# Mutating a nanobody against a HicA toxin

The target, a bacterial addiction module toxin of the HicA family: MSERLPSLTPKQVLKALTRKEAGFYIHHVSASGHRYLAHPDDPSIRVVIPFHTRELPRGTLHSILKQAKLSREEFLDLLRG

The starting binder, a 124-residue nanobody (VHH): QVQLQESGGGLVQTGGSLRLSCKASGRTSSLQVMAWSRQAPGKQREFVASIRLGSGVTYYSGSVKGRFTVSRDNAKETVYLQMNDLKPEDSAVYYCAAGRRILMKLRPEEADYWGRGTQVTVSS

Predicted starting complex, target first:
């Protein structure tokens, strides 16, 4: 059964993606503070997280998941873990 | 509990092909990734290929890329390893592995469940 994605801040998304089980890491941080994530197992992955304190718009969250090659259910599992 | 059962191993000549299957049973809805690893005598178990069950994203070791293809059935309970252009260096026991956590690959040290293995022997 699919679950709706919760409202999340950039910090929460970063924490989930950089968990050991997922393995994303910060490749660099832009001058504006955006976090650019990569993954050692897939060089084509480049995830951009706008870094601020407010919750991400849902469209931005969907874009992040597409960039990370994660389904909704895969991402929800990372949040729970 | 999840049980994994490999099949399809055997003896084949260099240049030949084999198709391995791994059937998952039990609480399979908890699985996120399935993978193939192999172990030759005197060597450590090494990653061969993986597939994320939800997204279908696949990864391959450099030694098998272009020759092996991992795939899954529609029910996401069986994964296959199509092995083409086999070489003596591919001889090993091939193990099916599965994990409950999201991983890009599923390296041997990351697996939650293992099958019993199936022998593949490639003769000159």
């Amino acid at each position: 059964m699919s679950e709706r994605l919760p409202s999340l801040t950039p910090k929460q998304v970063l924490k989930a993606l950089t968990r050991k089980e997922a393995g994303f890491y910060i490749h660099h941080v832009s001058a504006s503070g955006h976090r650019y994530l990569a993954h050692p197992d897939d060089p084509s992955i480049r995830v951009v997280i706008p870094f601020h304190t407010r919750e991400l718009p849902r469209g931005t969250l969907h874009s992040i998941l597409k960039q990370a090659k994660l389904s909704r259910e895969e991402f929800l599992d990372l949040l729970r873990g | 509990q999840v049980q994994l059962q490999e099949s399809g191993g055997g003896l084949v000549q260099t240049g030949g092909s084999l198709r391995l299957s791994c059937k998952a049973s039990g609480r399979t809805s908890s699985l996120q990734v399935m993978a193939w690893s192999r172990q030759a005598p005197g060597k450590q178990r090494e990653f061969v290929a993986s597939i994320r069950l939800g997204s279908g994203v696949t990864y391959y070791s450099g030694s098998v890329k272009g020759r092996f293809t991992v795939s899954r059935d529609n029910a996401k309970e069986t994964v296959y390893l199509q092995m083409n252009d086999l070489k003596p260096e591919d001889s090993a026991v091939y193990y099916c592995a599965a994990g409950r956590r999201i991983l890009m690959k599923l390296r041997p040290e990351e697996a939650d469940y293992w099958g019993r293995g199936t022998q593949v022997t490639v003769s000159s």

The site combines the target's helical residues A68, E73, E74, D77 and L78 with its loop residues E21, A22, F24, H39, P40, D41, I45, K69, L70 and S71. The nanobody approaches with its CDR loops and is numbered sequentially, not by an antibody scheme.

Every structure and binding outcome here is computed, and none comes from an experiment. Each trial mutates the parent sequence, meaning the best binder so far.

## Trial 1: R52Y

Q: Can you tell whether R52Y, in CDR2, damages the interface?

A: Yes, predicted binding suffers badly. The binder's R52 forms a salt bridge with target E74 and a hydrogen bond to the backbone of target K69. With tyrosine, no reliable pose emerges. A neutral ring cannot replace that salt bridge, which probably helps anchor the loop.

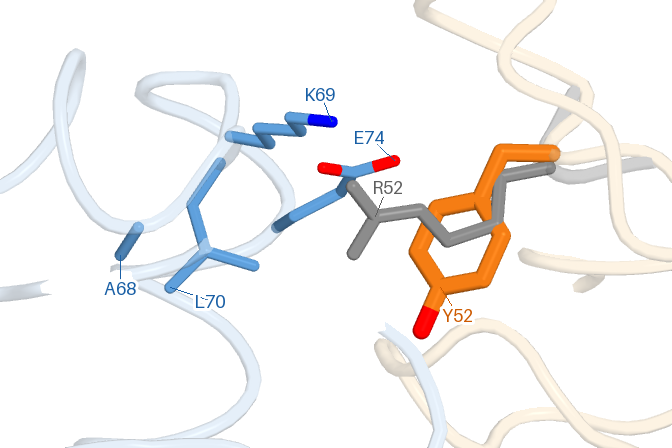
R52Y overlaid on the parent's pose near target K69 and E74, with the old side chain gray, the new one orange and target residues blue. Each close-up shows one of several predicted models, with close polar atoms joined by dashes; only those that persist from model to model count as bonds in the text.

## Trial 2: G54P + R107N

Q: If you tried G54P in CDR2 with R107N in CDR3, what would you anticipate?

A: A predicted decline, with an uncertain pose. Asparagine cannot keep R107's salt bridge to target D41, and proline restricts the backbone where glycine only grazes target E74. Either could be responsible.

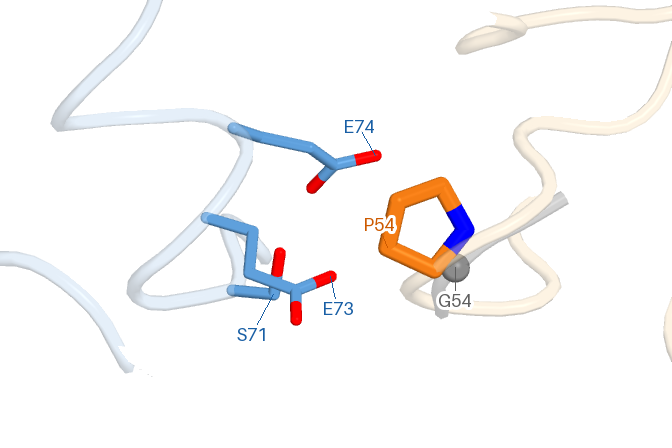
G54P beside target S71, E73 and E74.

## Trial 3: R52L + S55R + M104A

Q: Does R52L + S55R + M104A raise, lower or preserve binding?

A: It lowers predicted binding sharply, leaving no dependable pose. Leucine removes the charge at binder position 52, and alanine removes most of a CDR3 methionine that rests against target F24, H39, D41 and I45. A new arginine at 55, where serine skims target K69 and E74, does not rescue the combination.

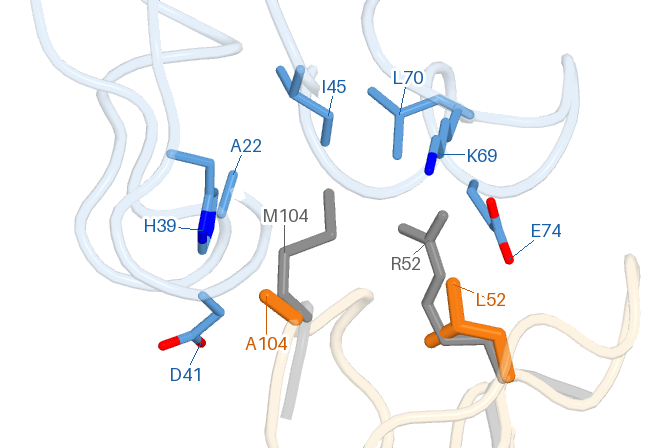
M104A and R52L overlaid on the parent's pose, with target H39, D41, I45, K69 and E74.

## Trial 4: R52F + Y59I

Q: Would R52F + Y59I, both in CDR2, harm the interface?

A: Yes, modelled binding falls far, and the binder cannot be placed with confidence. Phenylalanine lacks arginine's polar groups, while isoleucine lacks the hydroxyl of Y59, which hydrogen-bonds to target D42 and lies against it. Their separate costs are unknown.

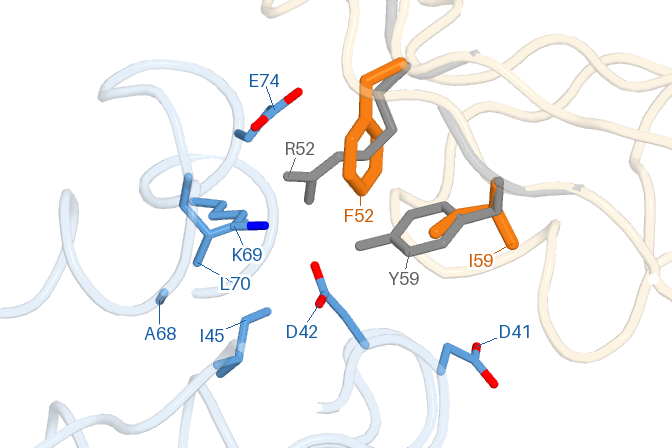
R52F and Y59I overlaid on the parent's pose, with target D42, K69 and E74.

## Trial 5: S55D

Q: What outcome would you expect from S55D in CDR2?

A: A decline in predicted binding, with no settled pose. The serine only brushes target K69 and E74. Aspartate brings a negative charge toward E74, so repulsion is a plausible cause.

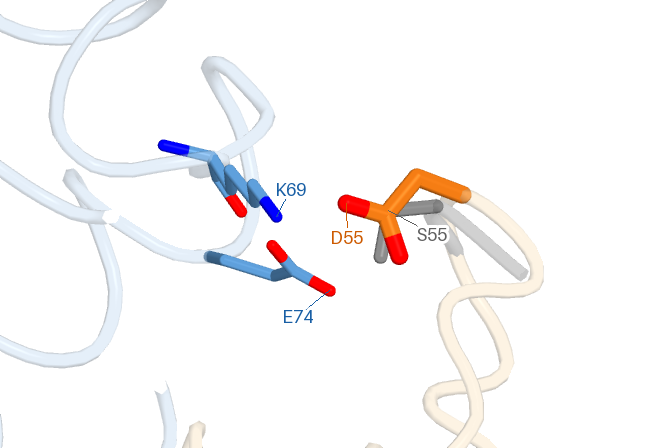
S55D overlaid on the parent's pose beside target K69 and E74.

## Trial 6: R52G + R100Y + I102V

Q: Is binding raised, lowered or preserved by R52G + R100Y + I102V?

A: Greatly lowered in the prediction, and the pose is unresolved. Glycine deletes the side chain that reaches target K69 and E74. In CDR3, valine shortens I102, which sits against target E74 and L78, while R100 has no steady contact to lose. Losing R52 may be enough, but this trial cannot show it.

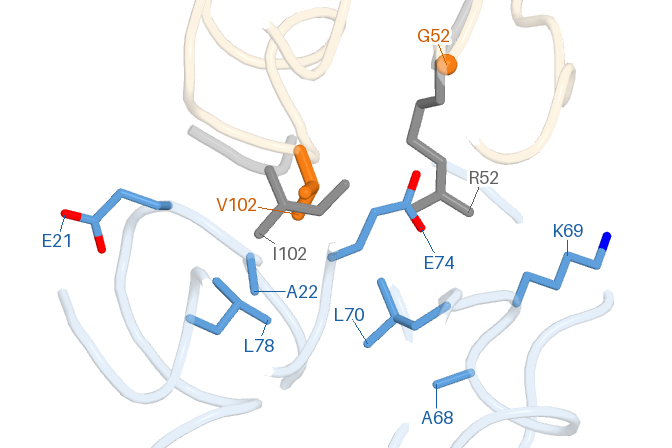
I102V and R52G overlaid on the parent's pose, with target K69, L70, E74 and L78.

## Trial 7: Q32Y + G54L

Q: Does Q32Y in CDR1, together with G54L in CDR2, damage the interface?

A: No, it likely benefits binding, and both mutations enter the parent sequence. Where glutamine hardly reaches target D77, Y32 hydrogen-bonds to it and packs against it and target E21. L54 covers target E74 and D77, a surface glycine leaves nearly untouched. Even acidic residues have carbon stems that a ring or aliphatic chain can lie against.

Elsewhere, binder I102 gains a backbone-to-backbone hydrogen bond with target E21, binder L103 loses its packing there, and binder E110 comes close to the like-charged target D41. The credit belongs to the pair.

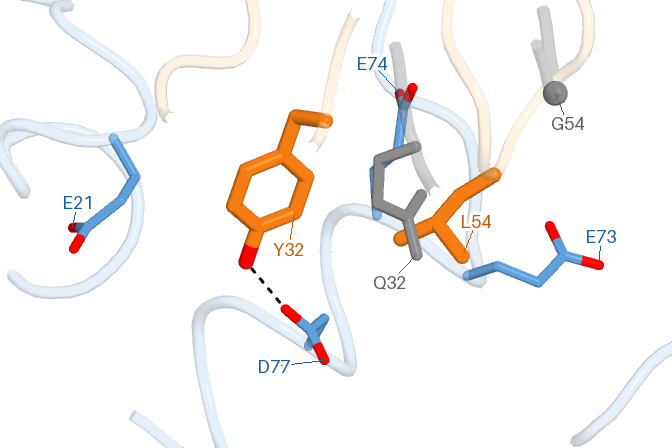
Q32Y and G54L against target E21, E73, E74 and D77.

## Trial 8: Y32I + L103F

Q: If you combined Y32I with L103F in CDR3, what would happen to binding?

A: A predicted decline. I32 keeps none of tyrosine's steady contacts with target E21 and D77. F103 leans on E21, whereas leucine only grazes target D41. Binder R52 gains packing on target E74, but L54 loses it, and I102's backbone bond disappears. Losing the tyrosine is a plausible cause, though it is not isolated.

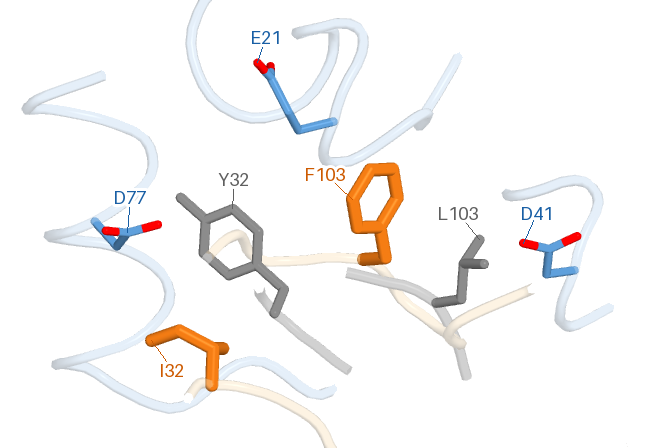
Y32I and L103F with target E21, D41 and D77.

## Trial 9: R101G

Q: Does R101G, in CDR3, raise, lower or preserve binding?

A: It lowers predicted binding. R101 rests on target E21, and glycine makes no lasting contact. The pose shifts, breaking the hydrogen bonds from binder S55 to target E74 and from binder I102 to target E21. In this version of the loop, arginine seems to help hold the binder in position.

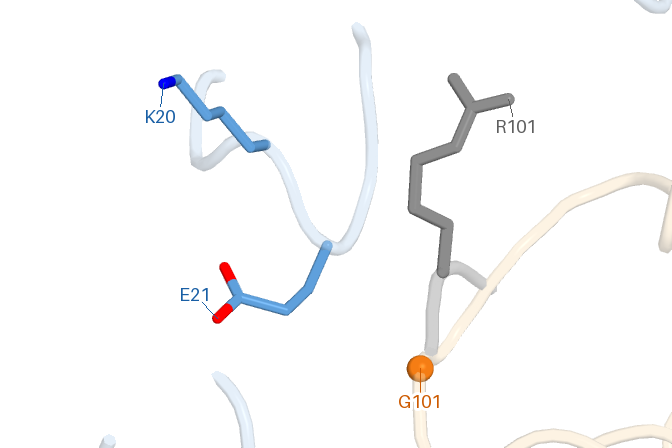
R101G near target K20 and E21.

## Trial 10: L54K

Q: Can you say whether L54K hurts the interface?

A: No, binding likely holds, and the parent keeps leucine. Lysine still packs on target E74 and trades contact with target D77 for packing and a salt bridge with target E73. Binder I102's backbone bond is lost, while E110 no longer sits close to target D41. These gains and losses appear to cancel.

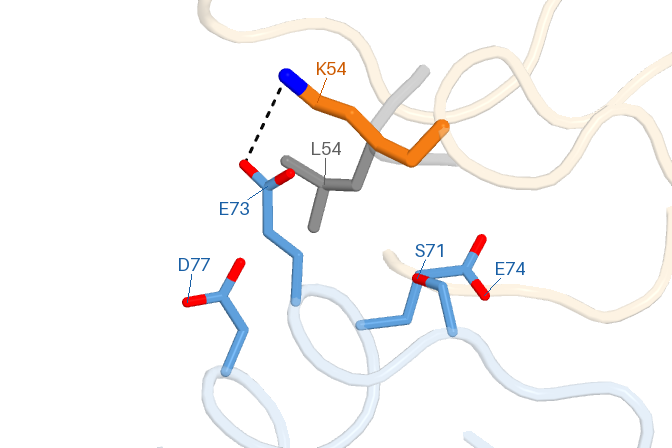
L54K with target S71, E73, E74 and D77.

## Trial 11: K105P

Q: What would you anticipate from K105P in CDR3?

A: A predicted improvement, so P105 joins the parent sequence. Neither the lysine in this parent nor the proline touches the target steadily, and binder R107 loses its salt bridge to target D41. Those contacts do not explain the gain. Proline limits backbone motion and may favor a useful loop shape.

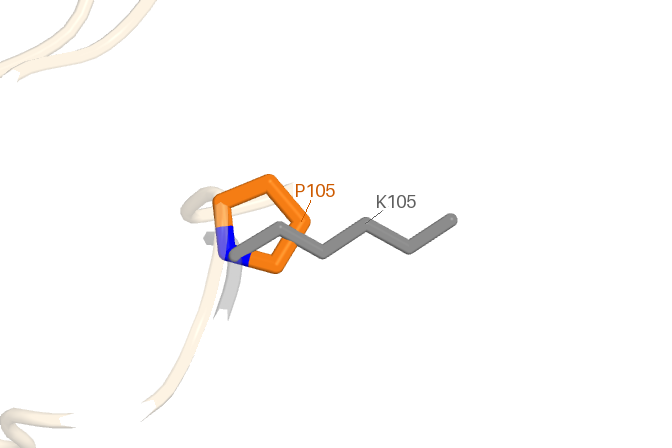
K105P, with no target residue close enough to be drawn.

## Trial 12: R101G + L103F

Q: Will R101G + L103F raise, lower or preserve binding?

A: It lowers predicted binding steeply, and no convincing pose remains. In the current parent, R101 only skims target K20 and E21. L103 now lies against target F24, H39 and L70, part of the patch M104 occupied at the start. Perhaps this loop cannot accommodate a larger ring and a flexible glycine together.

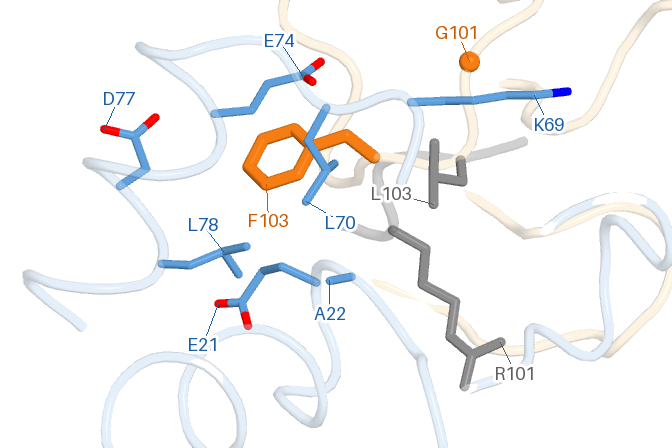
L103F and R101G with target E21, A22, K69, L70 and E74.

## Trial 13: M104P

Q: Would M104P, in CDR3, damage the interface?

A: Yes, predicted binding suffers heavily. Methionine by now makes only glancing contact with target D41, and proline actually packs against it, so the contacts offer no explanation. A second consecutive proline may constrain this particular loop unfavorably.

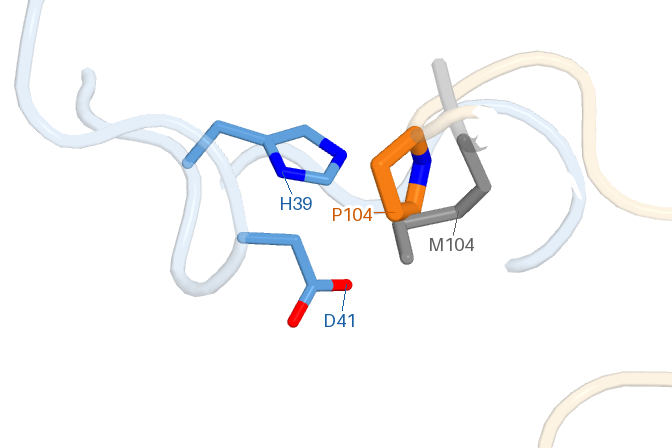
M104P beside target H39 and D41.

## Trial 14: R101G + L103F + M104P

Q: If you made R101G + L103F + M104P together, what would you expect?

A: A predicted improvement, and all three pass into the parent sequence. F103 keeps leucine's contacts with target F24, H39 and L70 and extends to target I45 and K69, an aromatic ring suiting this largely nonpolar patch. Binder L106 gains a backbone hydrogen bond to target D41. G101 and P104 merely brush target E21 and D41, respectively.

Split between trials 12 and 13, these same mutations cause large predicted losses on the same parent. Their effects therefore do not add. Possibly glycine's freedom and proline's constraint together shape a loop that seats the ring.

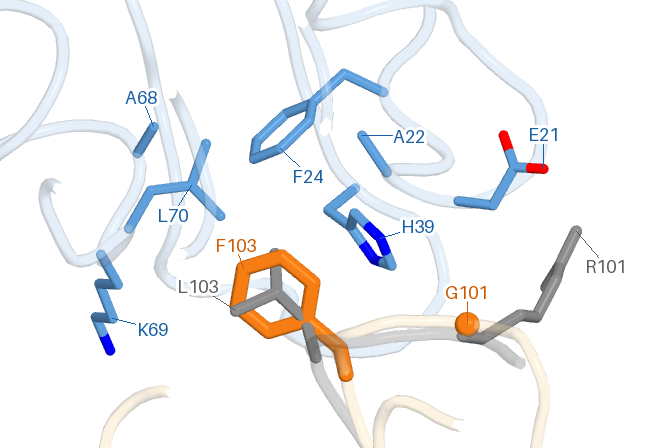
L103F and R101G with target E21, F24, H39, K69 and L70.

## Trial 15: S55Y

Q: Does S55Y raise, lower or preserve binding?

A: It lowers predicted binding by a wide margin. Serine's hydrogen bond to target E74 gives way to tyrosine packing on target K69, and binder F103 loses its own contact with K69. The bulky ring seems to cost a polar bond while competing with CDR3 for the same surface.

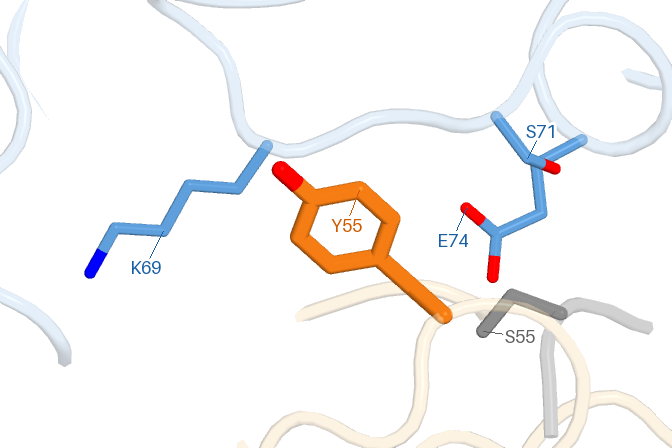
S55Y with target K69, S71 and E74.

## Trial 16: L54S + S55Y + P105A

Q: Can you tell whether L54S + S55Y + P105A damages the interface?

A: Yes, predicted binding drops severely, with no trustworthy pose. Serine at 54 is too short to cover target E74 and D77 as leucine does, and tyrosine replaces the serine that bonds to E74. Alanine releases the constraint of P105, which scarcely touches target D41. S55Y is already costly alone, so the other mutations' shares are unclear.

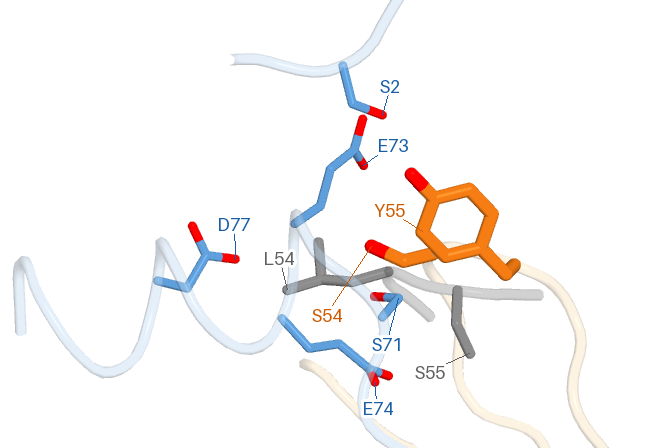
S55Y and L54S with target S71, E73, E74 and D77.

## The final design

The best design comes from trial 14 and carries Q32Y + G54L + R101G + L103F + M104P + K105P. Its interface is modelled with confidence, and its predicted binding is far better than the starting binder's.

Final sequence: QVQLQESGGGLVQTGGSLRLSCKASGRTSSLYVMAWSRQAPGKQREFVASIRLLSGVTYYSGSVKGRFTVSRDNAKETVYLQMNDLKPEDSAVYYCAAGRGIFPPLRPEEADYWGRGTQVTVSS

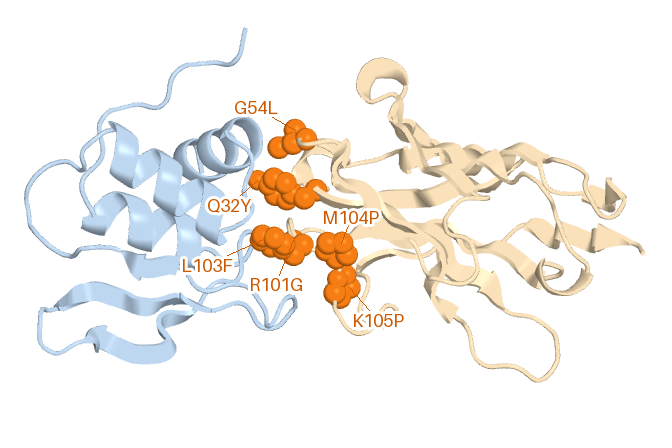
The whole final complex, with the target pale blue, the binder pale orange and side chains that differ from the start as orange spheres.

## What this target wants from a binder

Along the target's acidic helix, the predictions favor arginine at binder position 52, pairing with target E74 and the K69 backbone, and a small neutral hydrogen-bonding serine at 55. They favor tyrosine at 32, against target E21 and D77, together with a side chain at 54 long enough to cover E74. Leucine and lysine do about equally well there.

In CDR3, they favor nonpolar side chains: I102 against target L70, E74 and L78, and F103 against target F24, H39, I45, K69 and L70. The backbones of binder I102 and L106 add hydrogen bonds to target E21 and D41. P105 helps with little direct contact, while G101, F103 and P104 are favored as a set.

The predictions argue against replacing R52, putting aspartate or tyrosine at 55, and adopting only part of that CDR3 set.